# Tuning a two-helix minibinder against a putative pre-16S rRNA nuclease

The starting design was a 67-residue, two-helix minibinder set against the putative pre-16S rRNA nuclease of *Nitrosomonas europaea*.

Target sequence: MPDMTSASSGTVLAFDFGKRRIGVAIGEHELRMAHPLTTIDQSMTRPRFEKIAELIEAWQPVLLVVGLSVHADGTEHEITRLCRRFARRLEGRFRIPVALADERYTTVIARSVLEEVGVTGKKQRPMLDQIAAQHILQTYFDLSHAAS

Starting binder: MTKAERRKADLYKFAKRQSKEQSEVIQELRDRYGSGEISYSELRKEFAKFRRKMLKEWQKFLKRVMK

The predicted pose of the binder on its target:
Amino acid sequence: MPDMTSASSGTVLAFDFGKRRIGVAIGEHELRMAHPLTTIDQSMTRPRFEKIAELIEAWQPVLLVVGLSVHADGTEHEITRLCRRFARRLEGRFRIPVALADERYTTVIARSVLEEVGVTGKKQRPMLDQIAAQHILQTYFDLSHAAS
Amino acid sequence: MTKAERRKADLYKFAKRQSKEQSEVIQELRDRYGSGEISYSELRKEFAKFRRKMLKEWQKFLKRVMK
Repeated sequence: MPDMTSASSGTVLAFDFGKRRIGVAIGEHELRMAHPLTTIDQSMTRPRFEKIAELIEAWQPVLLVVGLSVHADGTEHEITRLCRRFARRLEGRFRIPVALADERYTTVIARSVLEEVGVTGKKQRPMLDQIAAQHILQTYFDLSHAAS
Repeated sequence: MTKAERRKADLYKFAKRQSKEQSEVIQELRDRYGSGEISYSELRKEFAKFRRKMLKEWQKFLKRVMK
């Protein structure tokens, strides 16, 4: 018997956390294709989490992904600790599994060659926060596929 | 069926179509590159054009389902 929650409701949300803005992306786990969704432009904790709650209610994700921003040599910034705290709050508040995506590891493995072509995207990326979240989620999908 | 369930079903259907289309485009471009019809630089340009088209279609879909 197929698992209905994994087949038809395997939506994943990914977050590019920042102190002022959070980029959000969405994708279906089994289809492994990420899309930019929205930007949460809230600096205060309560309104920020209220907006996240709205997204969770609207899309009912089965997994959340949070990008970890670290230095190239793997040392942590102040923002790295805030990212980990954000991930913990998401899991505690919404009781949805949260995965951390190390953006340095993504850079080292290299992005899809076709995605990095960027012939028209580099100067015309009007939605940078959401695109960053899309990259986080797409890398997560690529790594999960490679491990299986 | 709840509103959220309907929205997720619409997302799945849309994403499945784009995923299939992307696989077909990638295969076509690989075949043309492997046969020498196009260069690697041309492959990259064609795929970038396709990705822009997909983004535009996604933005229209998102606007429609989130109104």

Helix 1 ran from target A58, W59 and Q60, across I26 and E28, to L31, M33 and H35. Helix 2 lay alongside, covering target P36 and L37 and reaching back to W59. All structures and binding outcomes here are predictions, with no experimental measurements behind them.

Each trial modified the best design so far, the incumbent. Substitutions always refer to the binder.

## Trial 1: Y12D

Binder Y12 lay against target E28, E30 and L31, hydrogen-bonding to E30. Introducing Y12D was predicted to impair binding severely. No reliable binding mode emerged, probably because a carboxylate is repelled by the two glutamates and covers little of the leucine.

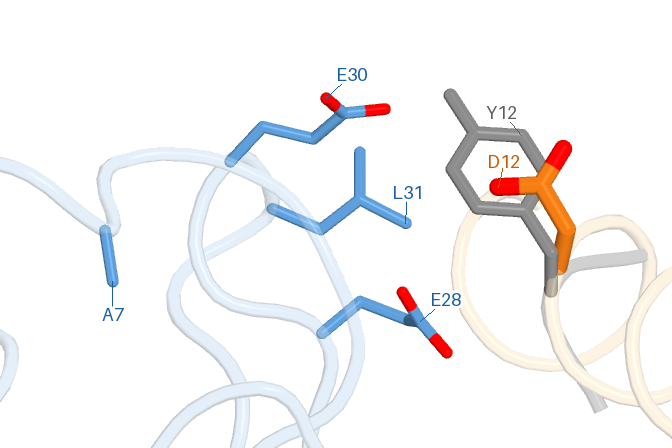
Y12D near target E28, E30 and L31, with the old side chain gray, the new one orange and target residues blue. The close-ups each come from a single predicted structure, whose polar contacts are dashed; a bond that most other predictions lack is treated as absent in the text.

## Trial 2: W58F

Binder W58, on helix 2, touched target I26, H35 and P36 and hydrogen-bonded to the P36 backbone. With W58F in place, the binder was predicted to outbind the incumbent, and it took over that role.

F58 kept I26 and H35 but gave up P36. Binder R52 and L55 gained target V117 and M127, respectively, while M54 left target M33. The smaller ring may have let helix 2 settle better.

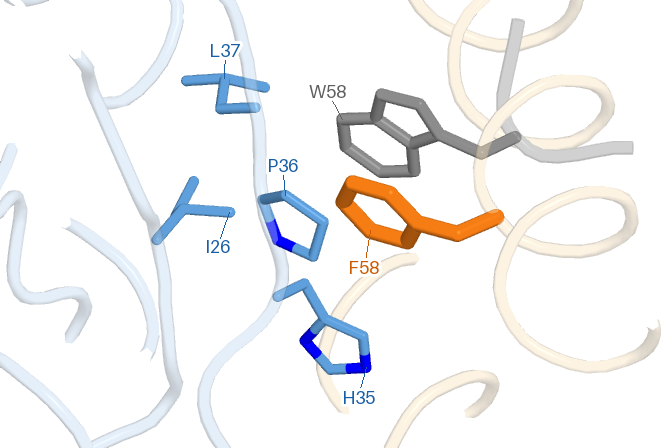
W58F beside target I26, H35, P36 and L37.

## Trial 3: R7W

Binder R7 rested on target A58 and W59 and hydrogen-bonded to the A58 backbone. What R7W did to predicted binding was reduce it sharply. Tryptophan touched both residues, and binder M54 regained target M33, but the hydrogen bond disappeared. Arginine's long reach to that backbone carbonyl may matter more than bulk.

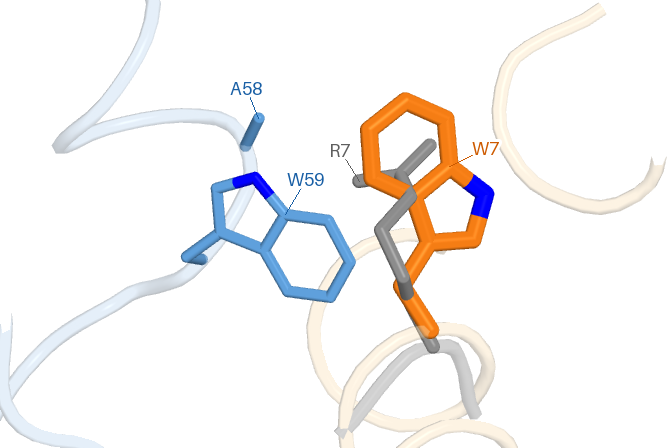
R7W beside target A58 and W59.

## Trial 4: R7D + R44L + F58L

Binder R7 held target A58 and W59, R44 formed a salt bridge with target E116, and F58 touched target I26 and H35. Together, these substitutions greatly impaired predicted binding. The binder could not be placed with confidence. Losing two arginines and an aromatic ring could explain that, though their shares cannot be separated.

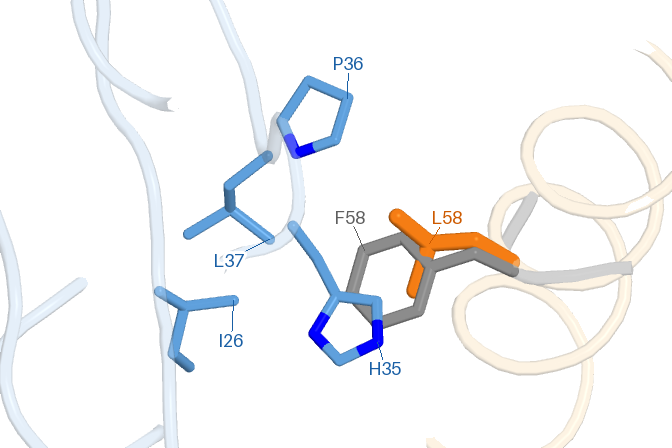
F58L, overlaid on the earlier design's pose, near target I26, H35, P36 and L37.

## Trial 5: S19K

Binder S19 only grazed target M33. With S19K in place, the binder was expected to outbind the incumbent, and the change was kept. Lysine lay along M33 and hydrogen-bonded to the target L31 backbone. Its length likely did both jobs, with the methylenes covering methionine and the amine reaching a carbonyl.

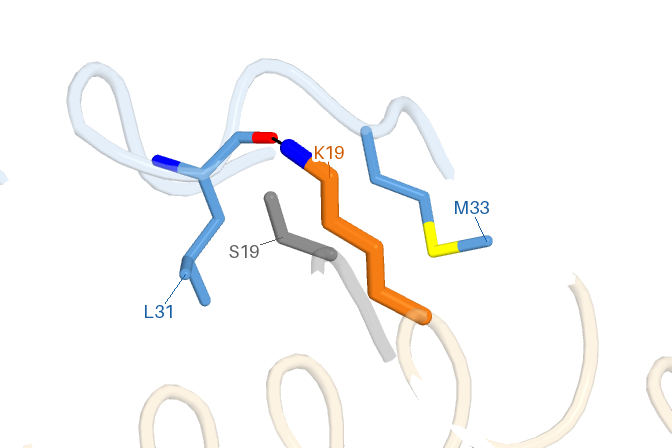
S19K beside target L31 and M33.

## Trial 6: K8N

Binder K8 touched target T11 and W59 and hydrogen-bonded to the Q60 backbone. K8N did essentially nothing to predicted binding and was not kept. However, the binder took a different pose, with N8 hydrogen-bonded to target Q130, so the tie said little about asparagine at the original site.

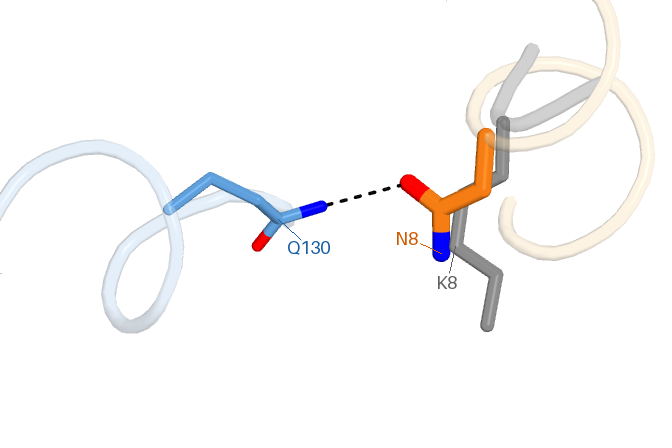
K8N near target Q130, with the old binder overlaid on the new pose.

## Trial 7: R7I + K16V + R51Y

Binder R7 engaged target A58 and W59, K16 touched target L31, and R51 touched target V117. Introducing all three substitutions badly impaired computed binding.

I7 retained only W59, V16 stayed on L31, and Y51 shifted to target V113. Binder K8 also lost target T11. The missing A58 hydrogen bond was a plausible culprit, given R7W, but was not isolated here.

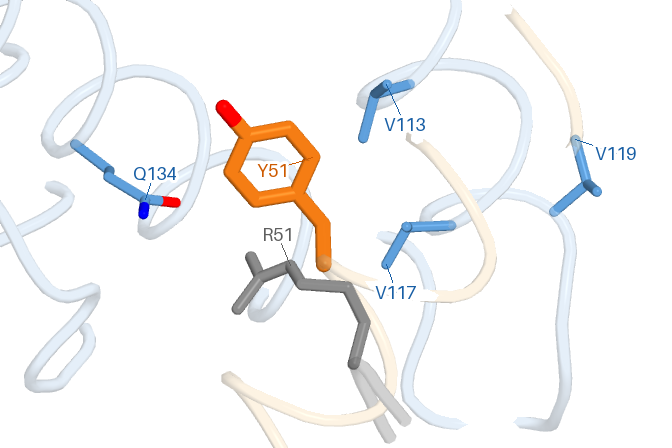
R51Y near target V113, V117, V119 and Q134.

## Trial 8: Y12F

In the incumbent, binder Y12 sat against target E28, E30 and L31 without a hydrogen bond. With Y12F, the binder was predicted to match the incumbent, which stayed. Phenylalanine kept the same partners, although binder K8 lost target T11. The hydroxyl seemed dispensable.

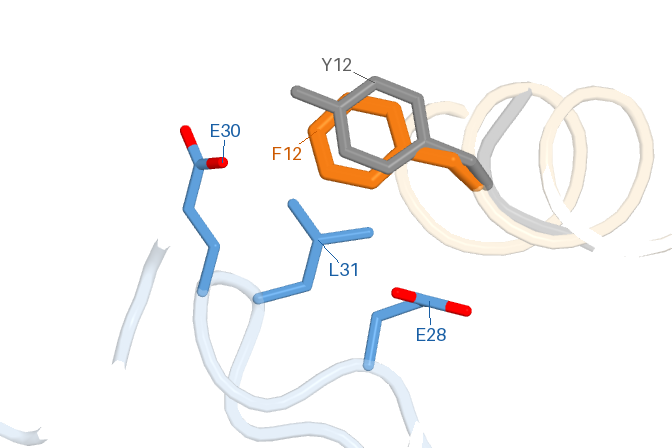
Y12F beside target E28, E30 and L31.

## Trial 9: R52Q

By this point, binder R52 had no lasting target contact. R52Q did essentially nothing to modelled binding and was dropped. Glutamine picked up target V117 while binder K8 lost target T11, suggesting that neither contact was decisive.

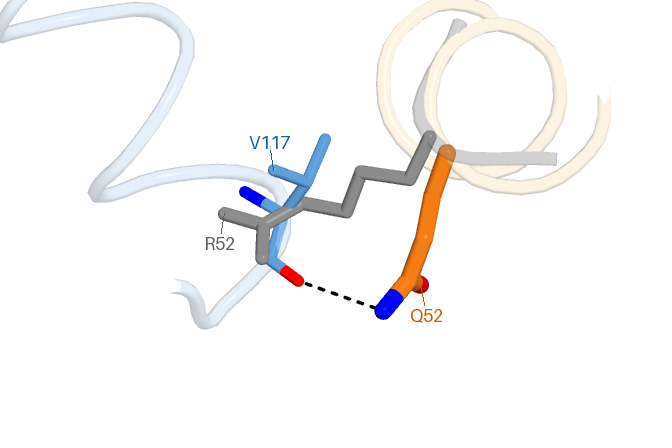
R52Q near target V117, with the old binder overlaid on the new pose.

## Trial 10: Q22F

Binder Q22 just brushed target M33. Introducing Q22F had no appreciable effect on predicted binding, so it was not retained. The ring settled onto M33, and binder K8 again lost target T11. Extra hydrophobic contact here apparently added little.

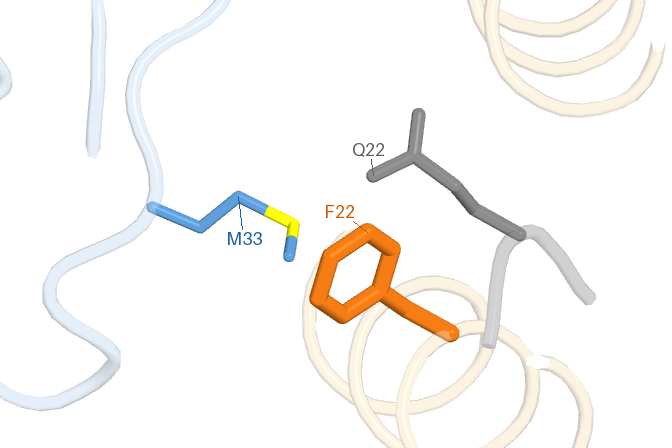
Q22F beside target M33.

## Trial 11: K8L

Binder K8 touched target T11 and W59 and bonded to the Q60 backbone. With K8L, the binder was expected to match the incumbent, which remained. Leucine lay against W59 and Q60 without the hydrogen bond, and binder L11 lost target E28. Nonpolar contact may have been enough at this position.

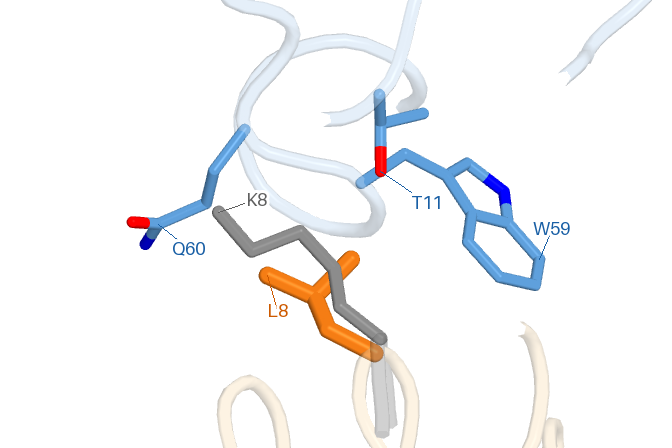
K8L near target T11, W59 and Q60.

## Trial 12: K8R + Y12R + A15T

Binder K8 contacted target T11, W59 and Q60, Y12 covered target E28, E30 and L31, and A15 skimmed target L31, M33 and H35. What this combination did to predicted binding was improve it, making it the incumbent.

R8 kept T11 and W59 and hydrogen-bonded to the W59 backbone. R12 formed salt bridges with E28 and E30 while still touching L31. T15 nestled against L31 and M33 and hydrogen-bonded to H35. Binder F14 also gained target H35, while F58 lost target I26.

A positive charge facing two glutamates makes chemical sense and fits the Y12D result, but no single substitution could be credited.

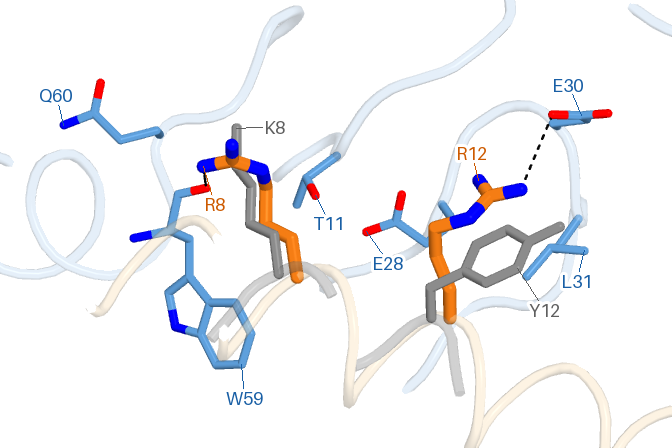
K8R and Y12R near target T11, E28, E30, L31, W59 and Q60.

## Trial 13: Y33L

Binder Y33 made no persistent target contact. Introducing Y33L left predicted binding about the same, and it was not kept. Leucine also stayed clear of the target, which likely explained the tie.

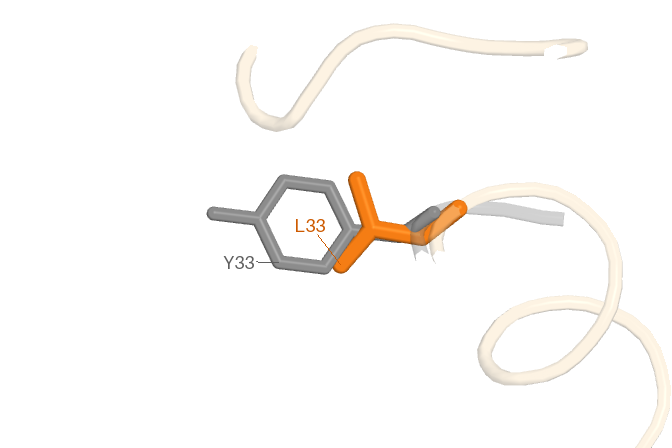
Y33L, with no target residue close enough to draw.

## Trial 14: R8N + R12Y + F58Y

Binder R8 engaged target T11 and W59, R12 paired with target E28 and E30, and F58 touched target H35 and P36. With these substitutions, the binder was predicted to underperform the incumbent.

N8 hydrogen-bonded to target T11 and the W59 backbone, Y12 to E30, and Y58 to the P36 backbone. The salt bridges vanished, however, and binder L11 and Q22 lost target E28 and M33, respectively. Neutral hydrogen bonds may have been poor replacements for charge pairing, though any of the three changes could have contributed.

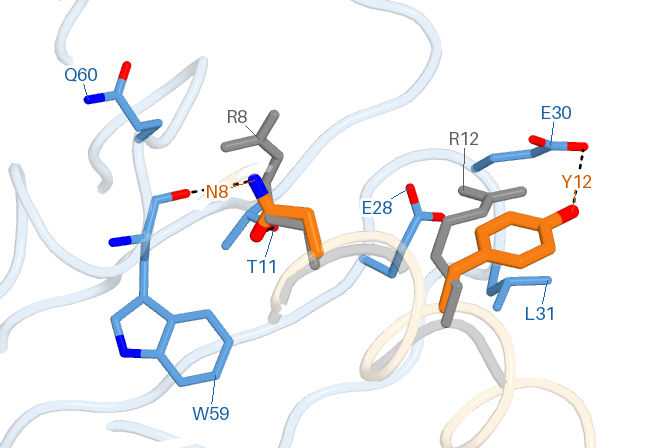
R12Y and R8N near target T11, E28, E30, L31, W59 and Q60.

## Trial 15: S41E

Binder S41, on helix 2, had no consistent target partner. S41E did essentially nothing to computed binding and was set aside. Glutamate found no partner either, so its charge was presumably too remote to matter.

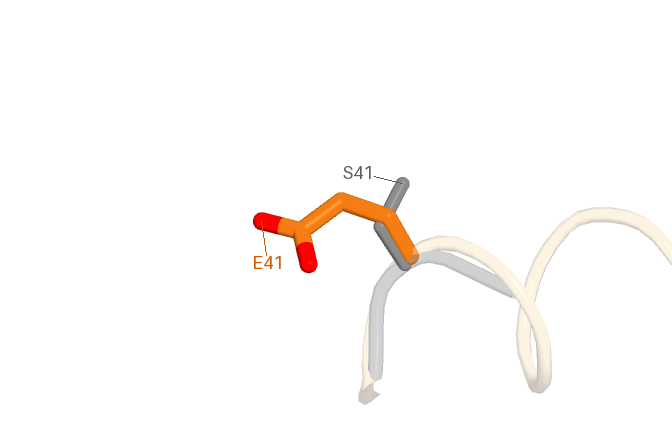
S41E, with the old binder overlaid on the new pose and no target residue within drawing range.

## Trial 16: L11H + F14E + L62E

Binder L11 lay against target I26, E28 and W59, F14 against target H35, and L62 against target L37 and W59. Introducing these substitutions was predicted to impair binding severely.

H11 kept its neighbours, added target G27 and hydrogen-bonded to E28, but E14 disengaged and E62 lost W59. Binder R12 lost its salt bridge to E28, and T15 its bond to H35. Gains elsewhere, including hydrogen bonds from binder Q18 to target H35 and R52 to the target V117 backbone, did not compensate. Putting polar groups against a largely hydrophobic patch was probably costly.

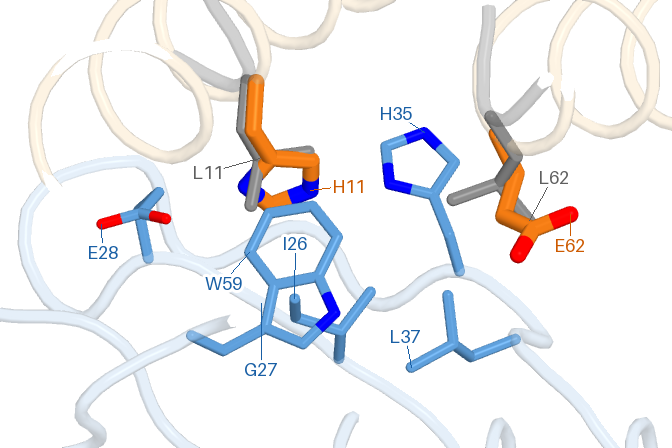
L11H and L62E near target I26, G27, E28, H35, L37 and W59.

## Trial 17: Q27A + E42Q + F47W

Binder Q27 and E42 had no regular target contacts, and F47 grazed target E116. With all three replaced, the binder was expected to match the incumbent, which stood. A27 and Q42 remained unengaged and W47 still only grazed E116, consistent with peripheral positions.

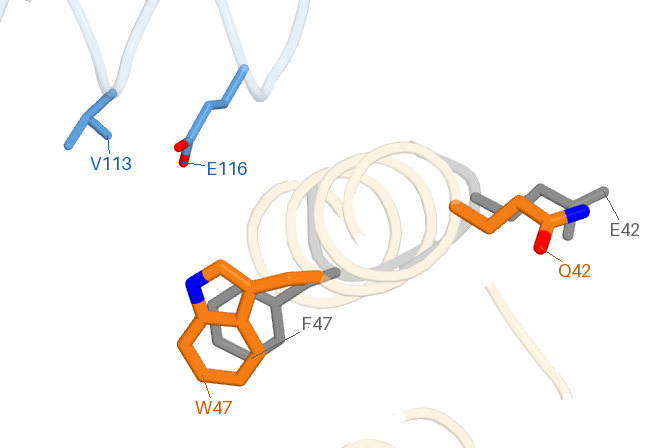
F47W and E42Q, shown with target V113 and E116.

## Trial 18: V65Q

Binder V65, near the end of helix 2, leaned on target W59. What V65Q did to predicted binding was reduce it. Glutamine still touched W59, so the contacts alone did not explain the drop. A polar amide may suit the indole less well than valine does.

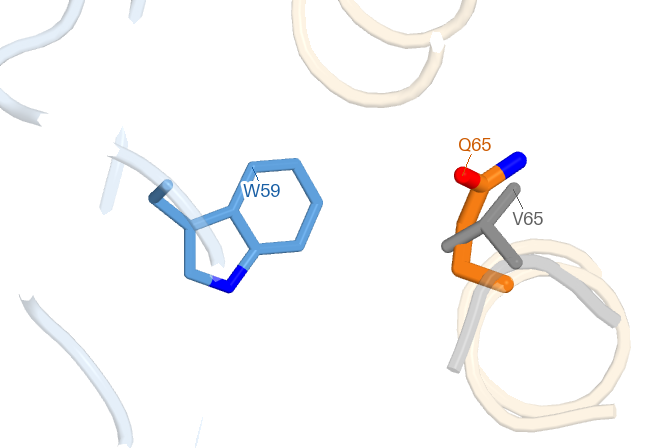
V65Q beside target W59.

## Trial 19: A4F + T15V + R51Q

Binder A4 touched target Q60, T15 touched target L31 and M33 and hydrogen-bonded to H35, and R51 touched target V113. Together, these substitutions strongly impaired modelled binding.

F4 stayed on Q60, V15 kept its neighbours without the hydrogen bond, and Q51 moved to target V117. Binder R8 lost target T11 and W59, although Q18 bonded to target H35 and F58 regained target I26. The bulky F4, one turn away, may have displaced R8, but no substitution was tested alone.

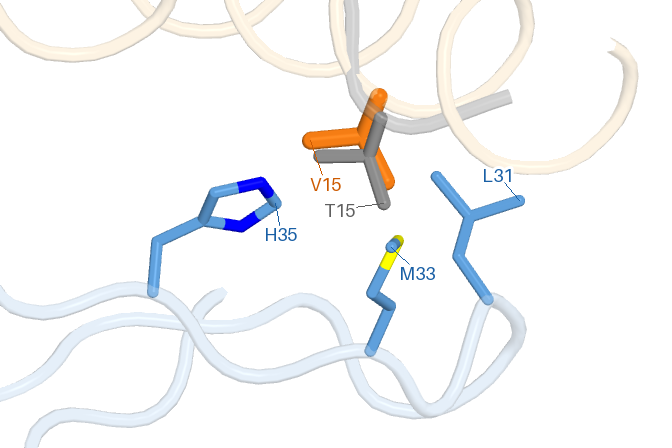
T15V beside target L31, M33 and H35.

## The resulting design

The best design came from trial 12 and carried K8R + Y12R + A15T + S19K + W58F. It was predicted to bind far better than the start, with a confidently modelled interface.

Final binder: MTKAERRRADLRKFTKRQKKEQSEVIQELRDRYGSGEISYSELRKEFAKFRRKMLKEFQKFLKRVMK

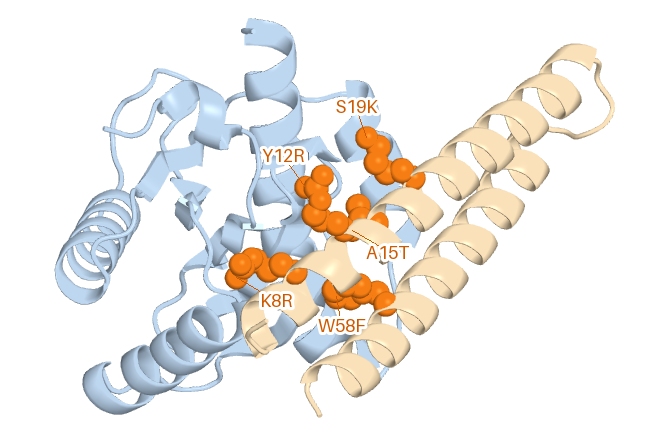
The final complex, with the target pale blue, the binder pale orange and side chains that differ from the start as orange spheres.

## What this target wants

The predictions favored hydrophobic cover over target I26, L37 and W59, supplied by binder L11, L62, V65 and M66. Near target H35 and P36, they preferred phenylalanine to tryptophan at binder position 58.

Around that core, they favored long basic side chains on helix 1: R7 reaching the target A58 backbone, and K19 spanning target M33 to the L31 backbone. They also favored R12 facing target E28 and E30, T15 bonding to target H35 and R8 beside target W59, though only as a set.

The predictions argued against an acid at binder position 12, replacing R7, and polar residues in the hydrophobic core. Binder position 8 was fairly tolerant, and the changes tried at 22, 27, 33, 41, 42, 47 and 52 made little predicted difference.